Side-chain changes in a nanobody against an HU family DNA-binding protein

The target was an HU family DNA-binding protein from Eubacteriales.

Target sequence: MTKSDFVYVIAEKTGLTKRDAERATDAVFEAVAEILCGGDRVQFPGFGSFSVRRRAAFTGRHPKTGEPLPIPETMVPVFEPSRQLKEKVND

Starting nanobody, numbered sequentially along the chain: QVQLVESGGGSVQAGGSLRLSCAASGYTDSIKVMAWFRQAPGKGDERVAVITRRFGSANYADSVKGRFTISQDNAKNTVYLQMNSLKPEDTALYYCASKTVTVGGPAKINWGQGTQVTVSS

A model of the two together, with the target as the first chain:
Amino acid sequence: MTKSDFVYVIAEKTGLTKRDAERATDAVFEAVAEILCGGDRVQFPGFGSFSVRRRAAFTGRHPKTGEPLPIPETMVPVFEPSRQLKEKVND
Amino acid sequence: QVQLVESGGGSVQAGGSLRLSCAASGYTDSIKVMAWFRQAPGKGDERVAVITRRFGSANYADSVKGRFTISQDNAKNTVYLQMNSLKPEDTALYYCASKTVTVGGPAKINWGQGTQVTVSS
Repeated sequence: MTKSDFVYVIAEKTGLTKRDAERATDAVFEAVAEILCGGDRVQFPGFGSFSVRRRAAFTGRHPKTGEPLPIPETMVPVFEPSRQLKEKVND
Repeated sequence: QVQLVESGGGSVQAGGSLRLSCAASGYTDSIKVMAWFRQAPGKGDERVAVITRRFGSANYADSVKGRFTISQDNAKNTVYLQMNSLKPEDTALYYCASKTVTVGGPAKINWGQGTQVTVSS
């Protein structure tokens, strides 16, 4: 399923034009990205939540020389599905 | 282009307070996130606070929670960092950053030059 196929489903469910359904689809994911870039989370009851997990900095090894290489802390976006969604997938 | 200018740094005794400002100018309409970073001598960069322009939601490094507060005045395109209960380990160059957020395009990050904060015991 492509983004275009998804946008068509949204248009059908909402009665929006395909153009307006695409704008709405893009806005949803941009809003989620904006929230996560601020280090915050957003929960959609019945579906799941989006949040950010911190991966601690550590010292690794340079792949060519083997010398110590500091690896900085990173932020990882995470989706946690709700119990309801997990159950629906297994129905 | 976005330009970021920090101010409000200086020297203070431990337990004191300072308030930093970061003014954004240029093409600021696309900025979605503002943050404060610090770099202490001999250490890597640390993001101490972040705020979203639209939502005003703020998040902090564990090292500064309860002592530092980020805030914004979007009419002036300015963010602030209120630093209370300062400790010698808070001594660093403090600088701000701005970021665009899009799903389909590259992120654009702009950095300020920084303002020095020195906390003496």

Every structure and every effect on binding described here was computed, and none was measured.

Trial 1 made two changes to the starting design, which served as the first reference: N59T and V101R. In CDR2 of the nanobody, Asn59 had hydrogen-bonded to the backbone of target Gly39, while Val101 in CDR3 had rested against target Ala33, Glu34 and Cys37. The pair was predicted to diminish binding, and the variant could not be placed reliably on the target. Threonine may have been too short for the hydrogen bond, or arginine too long and charged for a largely nonpolar contact.

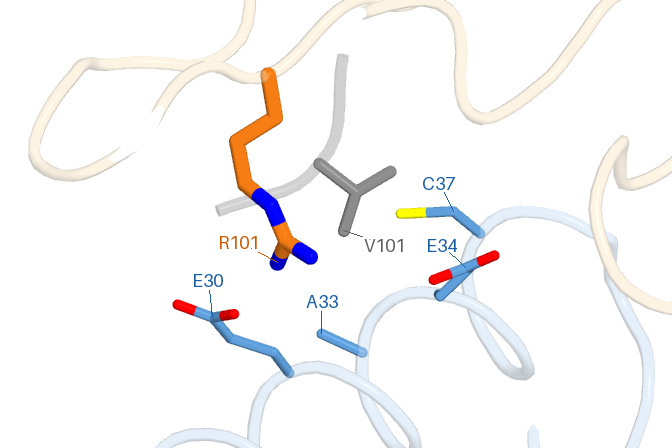
V101R near target Glu30, Ala33, Glu34 and Cys37, with the variant overlaid on the reference pose, the old side chain gray, the new one orange and the target residues blue. Throughout, dashed lines are the polar contacts of just the one model drawn; the text goes by what most predictions agree on, which may be fewer bonds.

Trial 2 introduced V50L in CDR2, where the valine lay against target Gly38. Predicted binding was essentially unchanged, so the reference was retained. Leu50 only grazed target Cys37, and the nanobody's Lys99 lost its contact with that cysteine. The extra carbon apparently bought no useful packing.

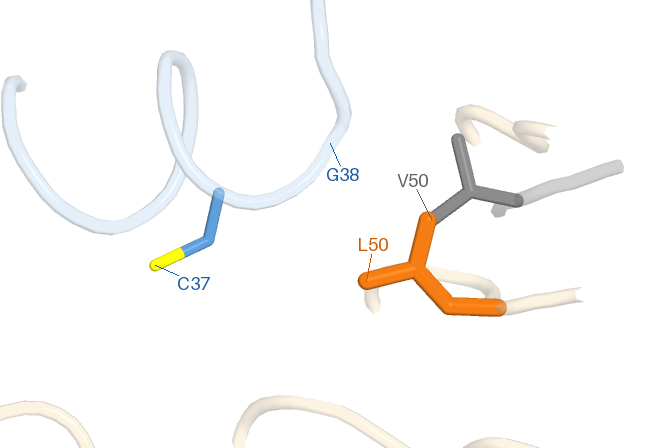
V50L beside target Cys37 and Gly38.

Trial 3 combined V33A in CDR1 with T52S in CDR2. Val33 had made only faint contact with target Cys37, and Thr52 with target Glu34 and Gly38. Together the changes were expected to hurt binding, and no dependable model of the complex emerged. Such marginal contacts hardly explain the loss, although both changes removed β-branching that may have steadied the loops.

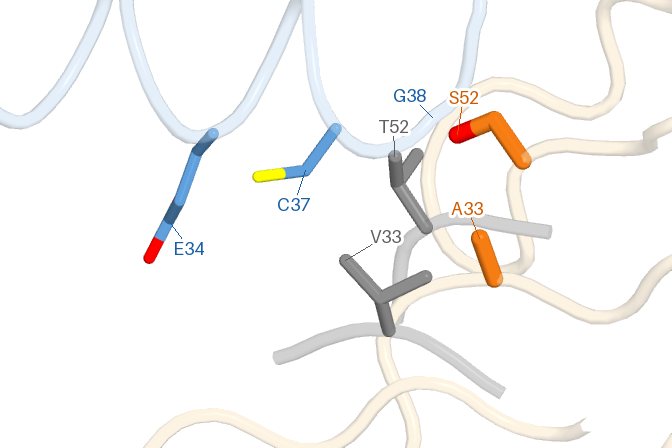
V33A and T52S with target Glu34, Cys37 and Gly38.

In trial 4, K32L and F55L placed leucines in CDR1 and CDR2. Lys32 had leaned on target Glu34, and the Phe55 ring had covered target Glu34 and Ile35. The prediction was for diminished binding, with the nanobody's position left uncertain. Leucine offers less flat surface than an aromatic ring, which could account for the result, but the two changes could not be separated.

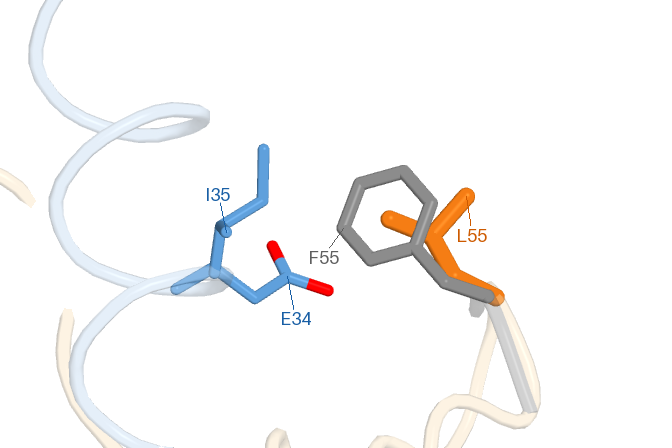
F55L near target Glu34 and Ile35, with the variant superimposed on the reference pose.

Trial 5 tested N59R with V101P, replacing the asparagine bonded to target Gly39 and the valine that met target Ala33, Glu34 and Cys37. This combination was expected to hurt, and it yielded no trustworthy binding geometry. Arginine may have been too large for a site so close to the target backbone. Proline, which restricts the main chain, may also have distorted CDR3.

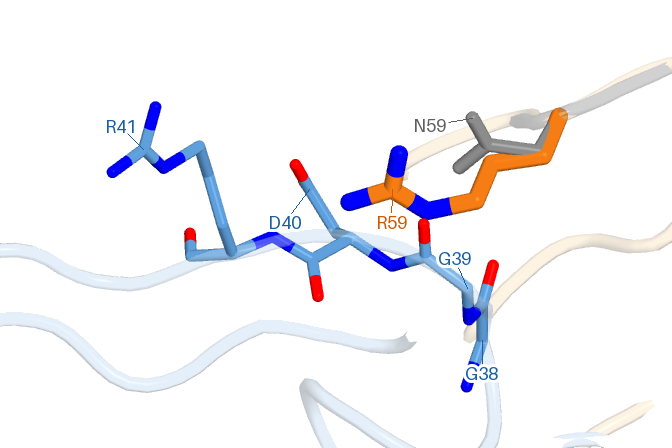
N59R near target Gly38, Gly39, Asp40 and Arg41, shown by overlay on the reference pose.

Trial 6 altered two CDR3 valines with V101T and V103I. Val101 sat on target Ala33, Glu34 and Cys37, and Val103 lay a helical turn away, on target Phe29 and Glu30. The changes were predicted to diminish binding, and the model settled on no clear arrangement. Threonine resembles valine in shape but brings a hydroxyl that is costly to bury without a partner. Crowding by the larger Ile103 was another possibility.

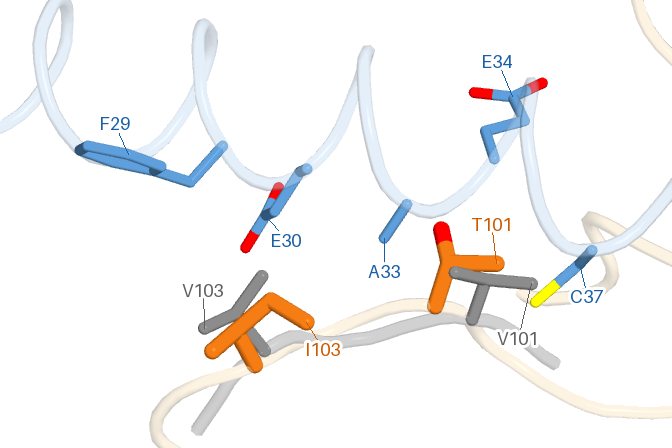
V101T and V103I with target Phe29, Glu30, Ala33, Glu34 and Cys37.

Trial 7 made the single change K32G, removing the CDR1 side chain that lay against target Glu34. It was predicted to boost binding, and this variant became the reference. Gly32 scarcely reached Glu34, and the nanobody's Phe55 also lost its contact with that residue, so the contacts do not explain the gain. The lysine had formed no salt bridge with the glutamate, and removing it may have relieved crowding or let CDR1 relax.

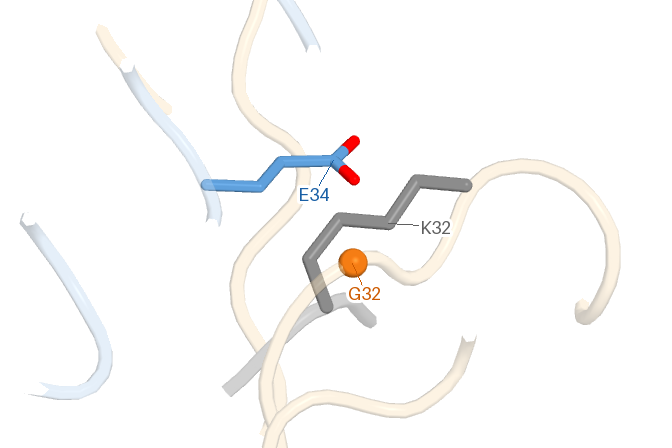
K32G beside target Glu34.

Trial 8 introduced N59H. In the new reference, Asn59 hydrogen-bonded to the backbone of target Gly38 and rested on target Gly39. Histidine was expected to hurt binding, and the complex could no longer be modelled with confidence. A rigid ring probably could not reproduce the fit of the small amide against this glycine loop. This reading agreed with the earlier threonine and arginine variants, though each of those carried a second change.

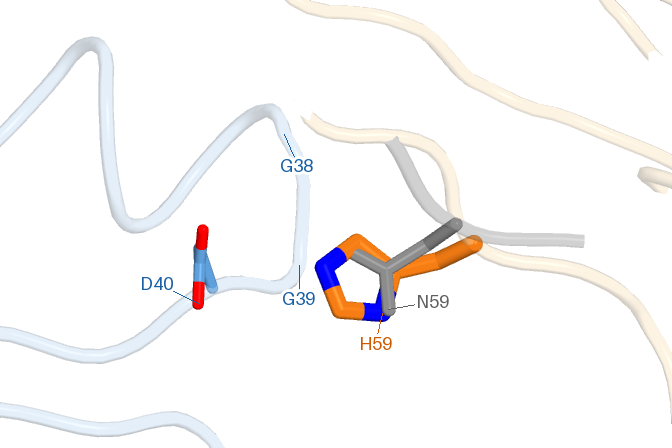
N59H with target Gly38, Gly39 and Asp40.

Trial 9 shortened the CDR3 valine touching target Phe29 and Glu30, through V103A. The change was predicted to diminish binding. Ala103 lay against target Asp26 and Glu30 and made a backbone hydrogen bond to Glu30, but it did not reach Phe29. The new polar contact seemingly failed to repay the lost hydrophobic one.

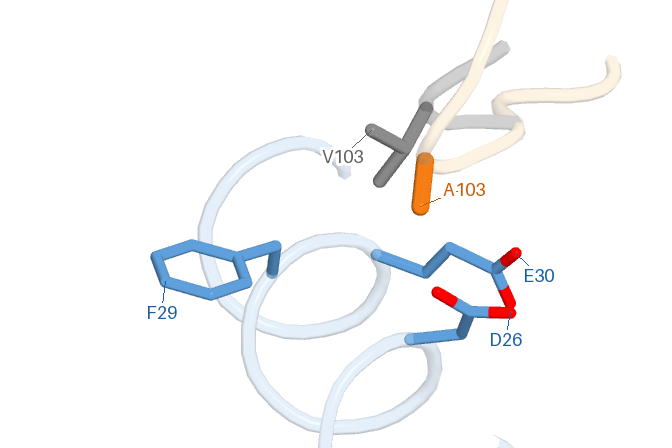
V103A with target Asp26, Phe29 and Glu30.

Trial 10 paired T52S with F55M in CDR2. Thr52 had brushed target Glu34, Ile35 and Gly38, while Phe55 had pressed on target Ile35. The variant was expected to hurt binding severely, and it had no well-defined position on the target. A flexible methionine may have been a poor substitute for the rigid ring, and the serine may have added to the loss.

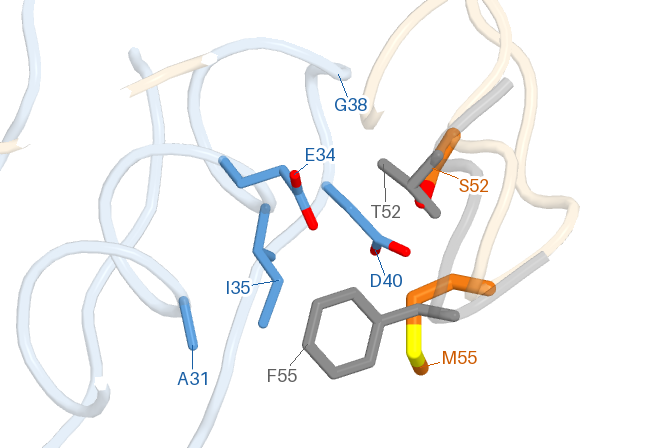
F55M and T52S with target Ala31, Glu34, Ile35, Gly38 and Asp40.

In trial 11, F55Y added a hydroxyl to the CDR2 ring that rested on target Ile35. Diminished binding was predicted. Tyr55 still met Ile35, so no lost contact accounted for the result. The hydroxyl may have been poorly accommodated on this nonpolar patch, suggesting that an aromatic ring alone was not enough.

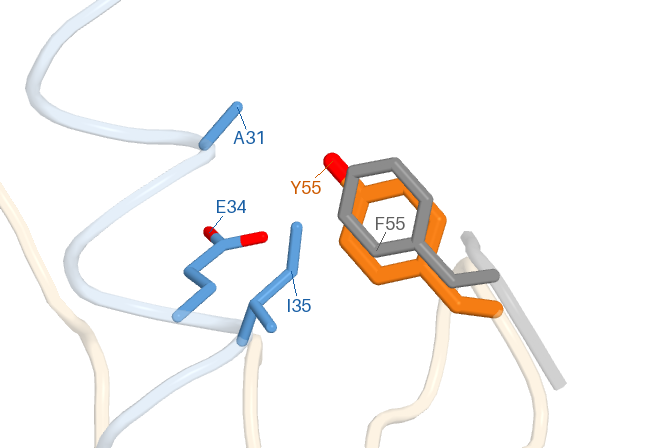
F55Y with target Ala31, Glu34 and Ile35.

Trial 12 made K99R in CDR3, where the lysine lay against target Cys37. Although it preserved the charge, the change was predicted to diminish binding sharply, and no reliable complex was obtained. The position probably depended on the slender shape of lysine and had little room for a broad guanidinium group.

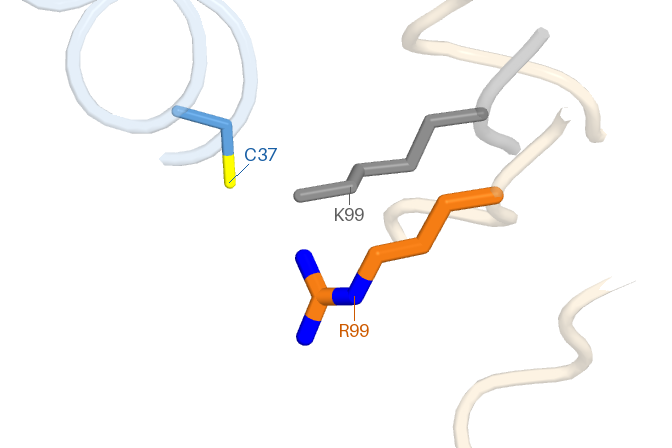
K99R beside target Cys37.

Trial 13 joined T102H to V103A. In CDR3, Thr102 had just reached target Glu30, and Val103 had contacted target Phe29 and Glu30. The pair was expected to hurt. His102 was as marginal a contact as the threonine, and Ala103 again exchanged Phe29 for Asp26 and a backbone hydrogen bond to Glu30. Since V103A alone had also been unfavorable, the histidine apparently offered too little to compensate.

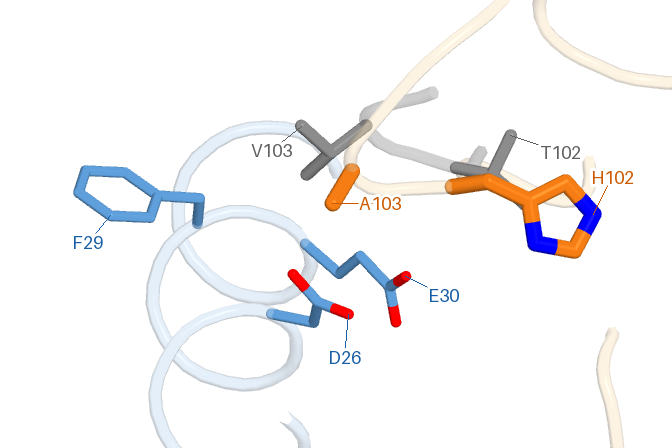
V103A and T102H with target Asp26, Phe29 and Glu30.

Trial 14 combined V101I with V103A. In the reference, Val101 touched target Ala33 and Glu34, and Val103 touched target Phe29 and Glu30. The combination was expected neither to help nor to hurt appreciably, and it was not carried forward. Ile101 kept both of the valine's contacts and extended to target Cys37, while Ala103 behaved as before. Comparison with trial 9 suggested that the isoleucine offset the cost of the alanine, probably by covering more nonpolar surface.

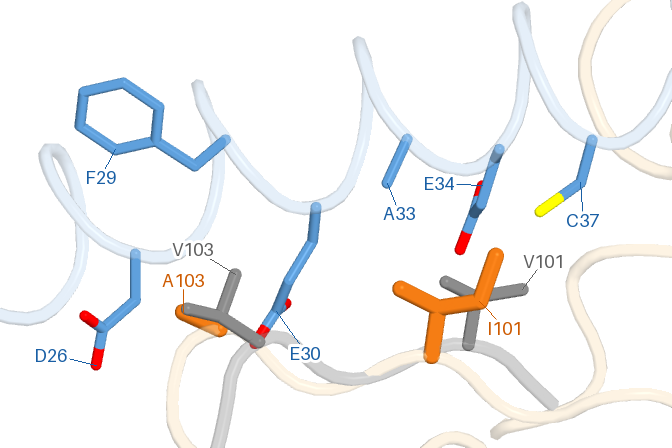
V101I and V103A with target Asp26, Phe29, Glu30, Ala33, Glu34 and Cys37.

Trial 15 tested T52S with F55L, replacing the threonine that skimmed target Glu34, Ile35 and Gly38 and the ring that sat on target Ile35. These changes were predicted to diminish binding. Ser52 made no lasting contact, and Leu55 only grazed Ile35. Elsewhere, the nanobody's Val33 gained packing against target Cys37 and Gly38, while its Ser57 stopped packing on target Asp40. The smaller side chains seem to have loosened the hold of CDR2, though neither could be blamed alone.

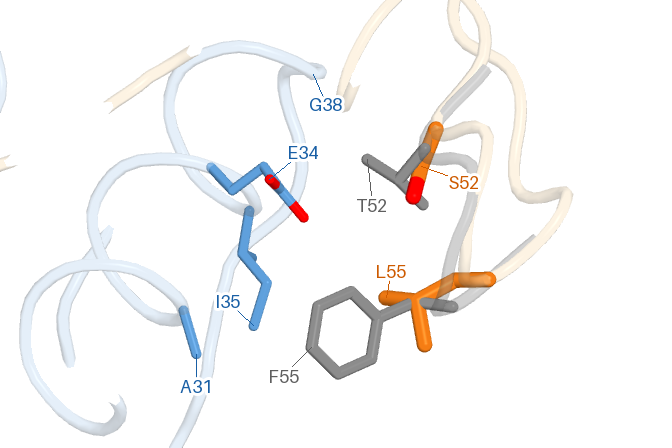
F55L and T52S with target Ala31, Glu34, Ile35 and Gly38.

Trial 16 made R54H together with V103A. In CDR2, the nanobody's Arg54 had formed a salt bridge with target Glu34, and in CDR3, Val103 had rested on target Phe29 and Glu30. The pair was expected to help binding, and both changes entered the reference. His54 lay against Glu34 and hydrogen-bonded to it through both side chain and backbone, while Ala103 repeated its earlier contacts. The nanobody's Arg53 added a backbone hydrogen bond to Glu34, Thr52 settled on the same residue, and Val33 closed on target Cys37. Ser57 and Asn59 gave up packing on target Asp40 and Gly39, respectively. Because V103A alone had been unfavorable, the gain most likely came from His54. The shorter side chain may have let CDR2 gather around the glutamate, replacing one salt bridge with several close contacts.

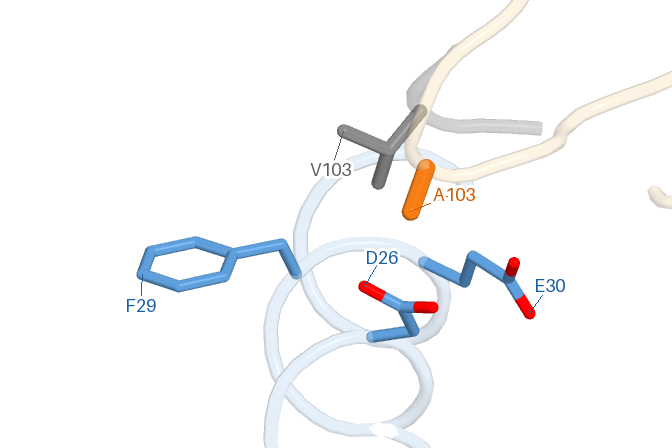
V103A, one of this trial's two changes, with target Asp26, Phe29 and Glu30.

Trial 17 introduced V101I and G104E in CDR3. Val101 now contacted target Ala33, Glu34 and Cys37, whereas Gly104 had no stable partner on the target. The changes were predicted to boost binding, and both were kept. Ile101 covered the same three residues, and Glu104 formed a salt bridge with target Lys3. Fuller packing and the new charge pair could each have contributed, but their effects were not isolated.

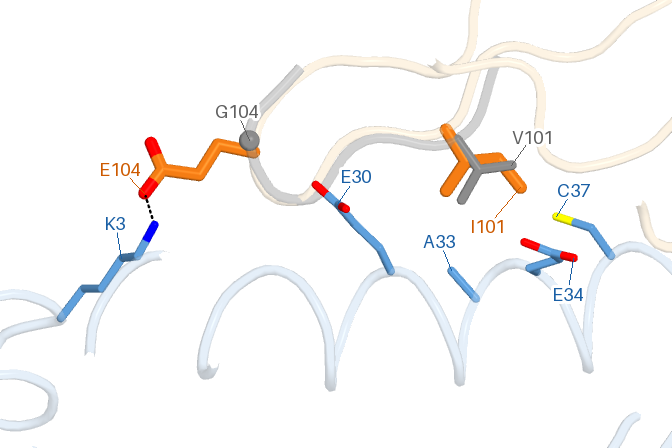
V101I and G104E with target Lys3, Glu30, Ala33, Glu34 and Cys37.

The best design overall was this last variant, carrying K32G, R54H, V101I, V103A and G104E. It was predicted to bind far better than the starting nanobody, although its interface was modelled with only moderate confidence.

Final sequence: QVQLVESGGGSVQAGGSLRLSCAASGYTDSIGVMAWFRQAPGKGDERVAVITRHFGSANYADSVKGRFTISQDNAKNTVYLQMNSLKPEDTALYYCASKTITAEGPAKINWGQGTQVTVSS

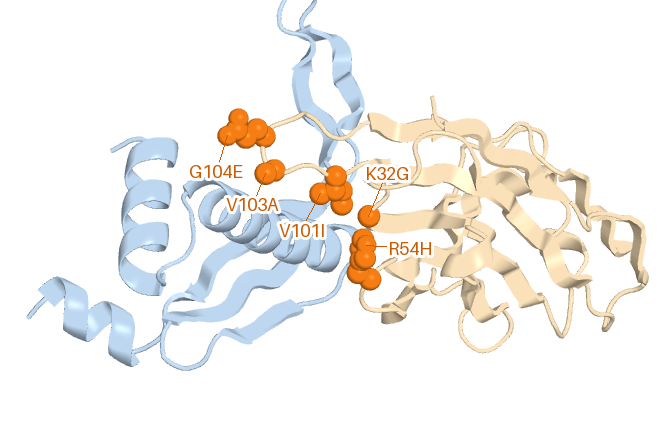
The whole final complex, with the target in pale blue, the nanobody in pale orange and the side chains that differ from the start as orange spheres.

The predictions favored a binder that covered the target helix from Asp26 to Cys37 and the loop from Gly38 to Asp40, with target Glu34 at the center. In CDR2, His54 and the Arg53 backbone supplied hydrogen bonds to that glutamate, with Thr52 packed alongside. Phe55 provided a nonpolar ring for target Ala31, Glu34 and Ile35, and the small polar side chains of Ser57 and Asn59 bonded to the target loop. In CDR3, position 101 was best served by a branched hydrophobic residue, probably isoleucine over valine, and Lys99 joined Val33 of CDR1 against target Cys37. An acidic residue at nanobody position 104 could reach target Lys3. Glycine was preferred to lysine at position 32, whereas alanine at 103 was acceptable only alongside helpful changes.

The predictions argued most directly against arginine at nanobody position 99, histidine at 59 and tyrosine at 55. On the weaker evidence of paired changes, they also discouraged other replacements of Asn59 or Phe55, shortening Val33 or Thr52, and placing a polar residue, a charged residue or proline at 101.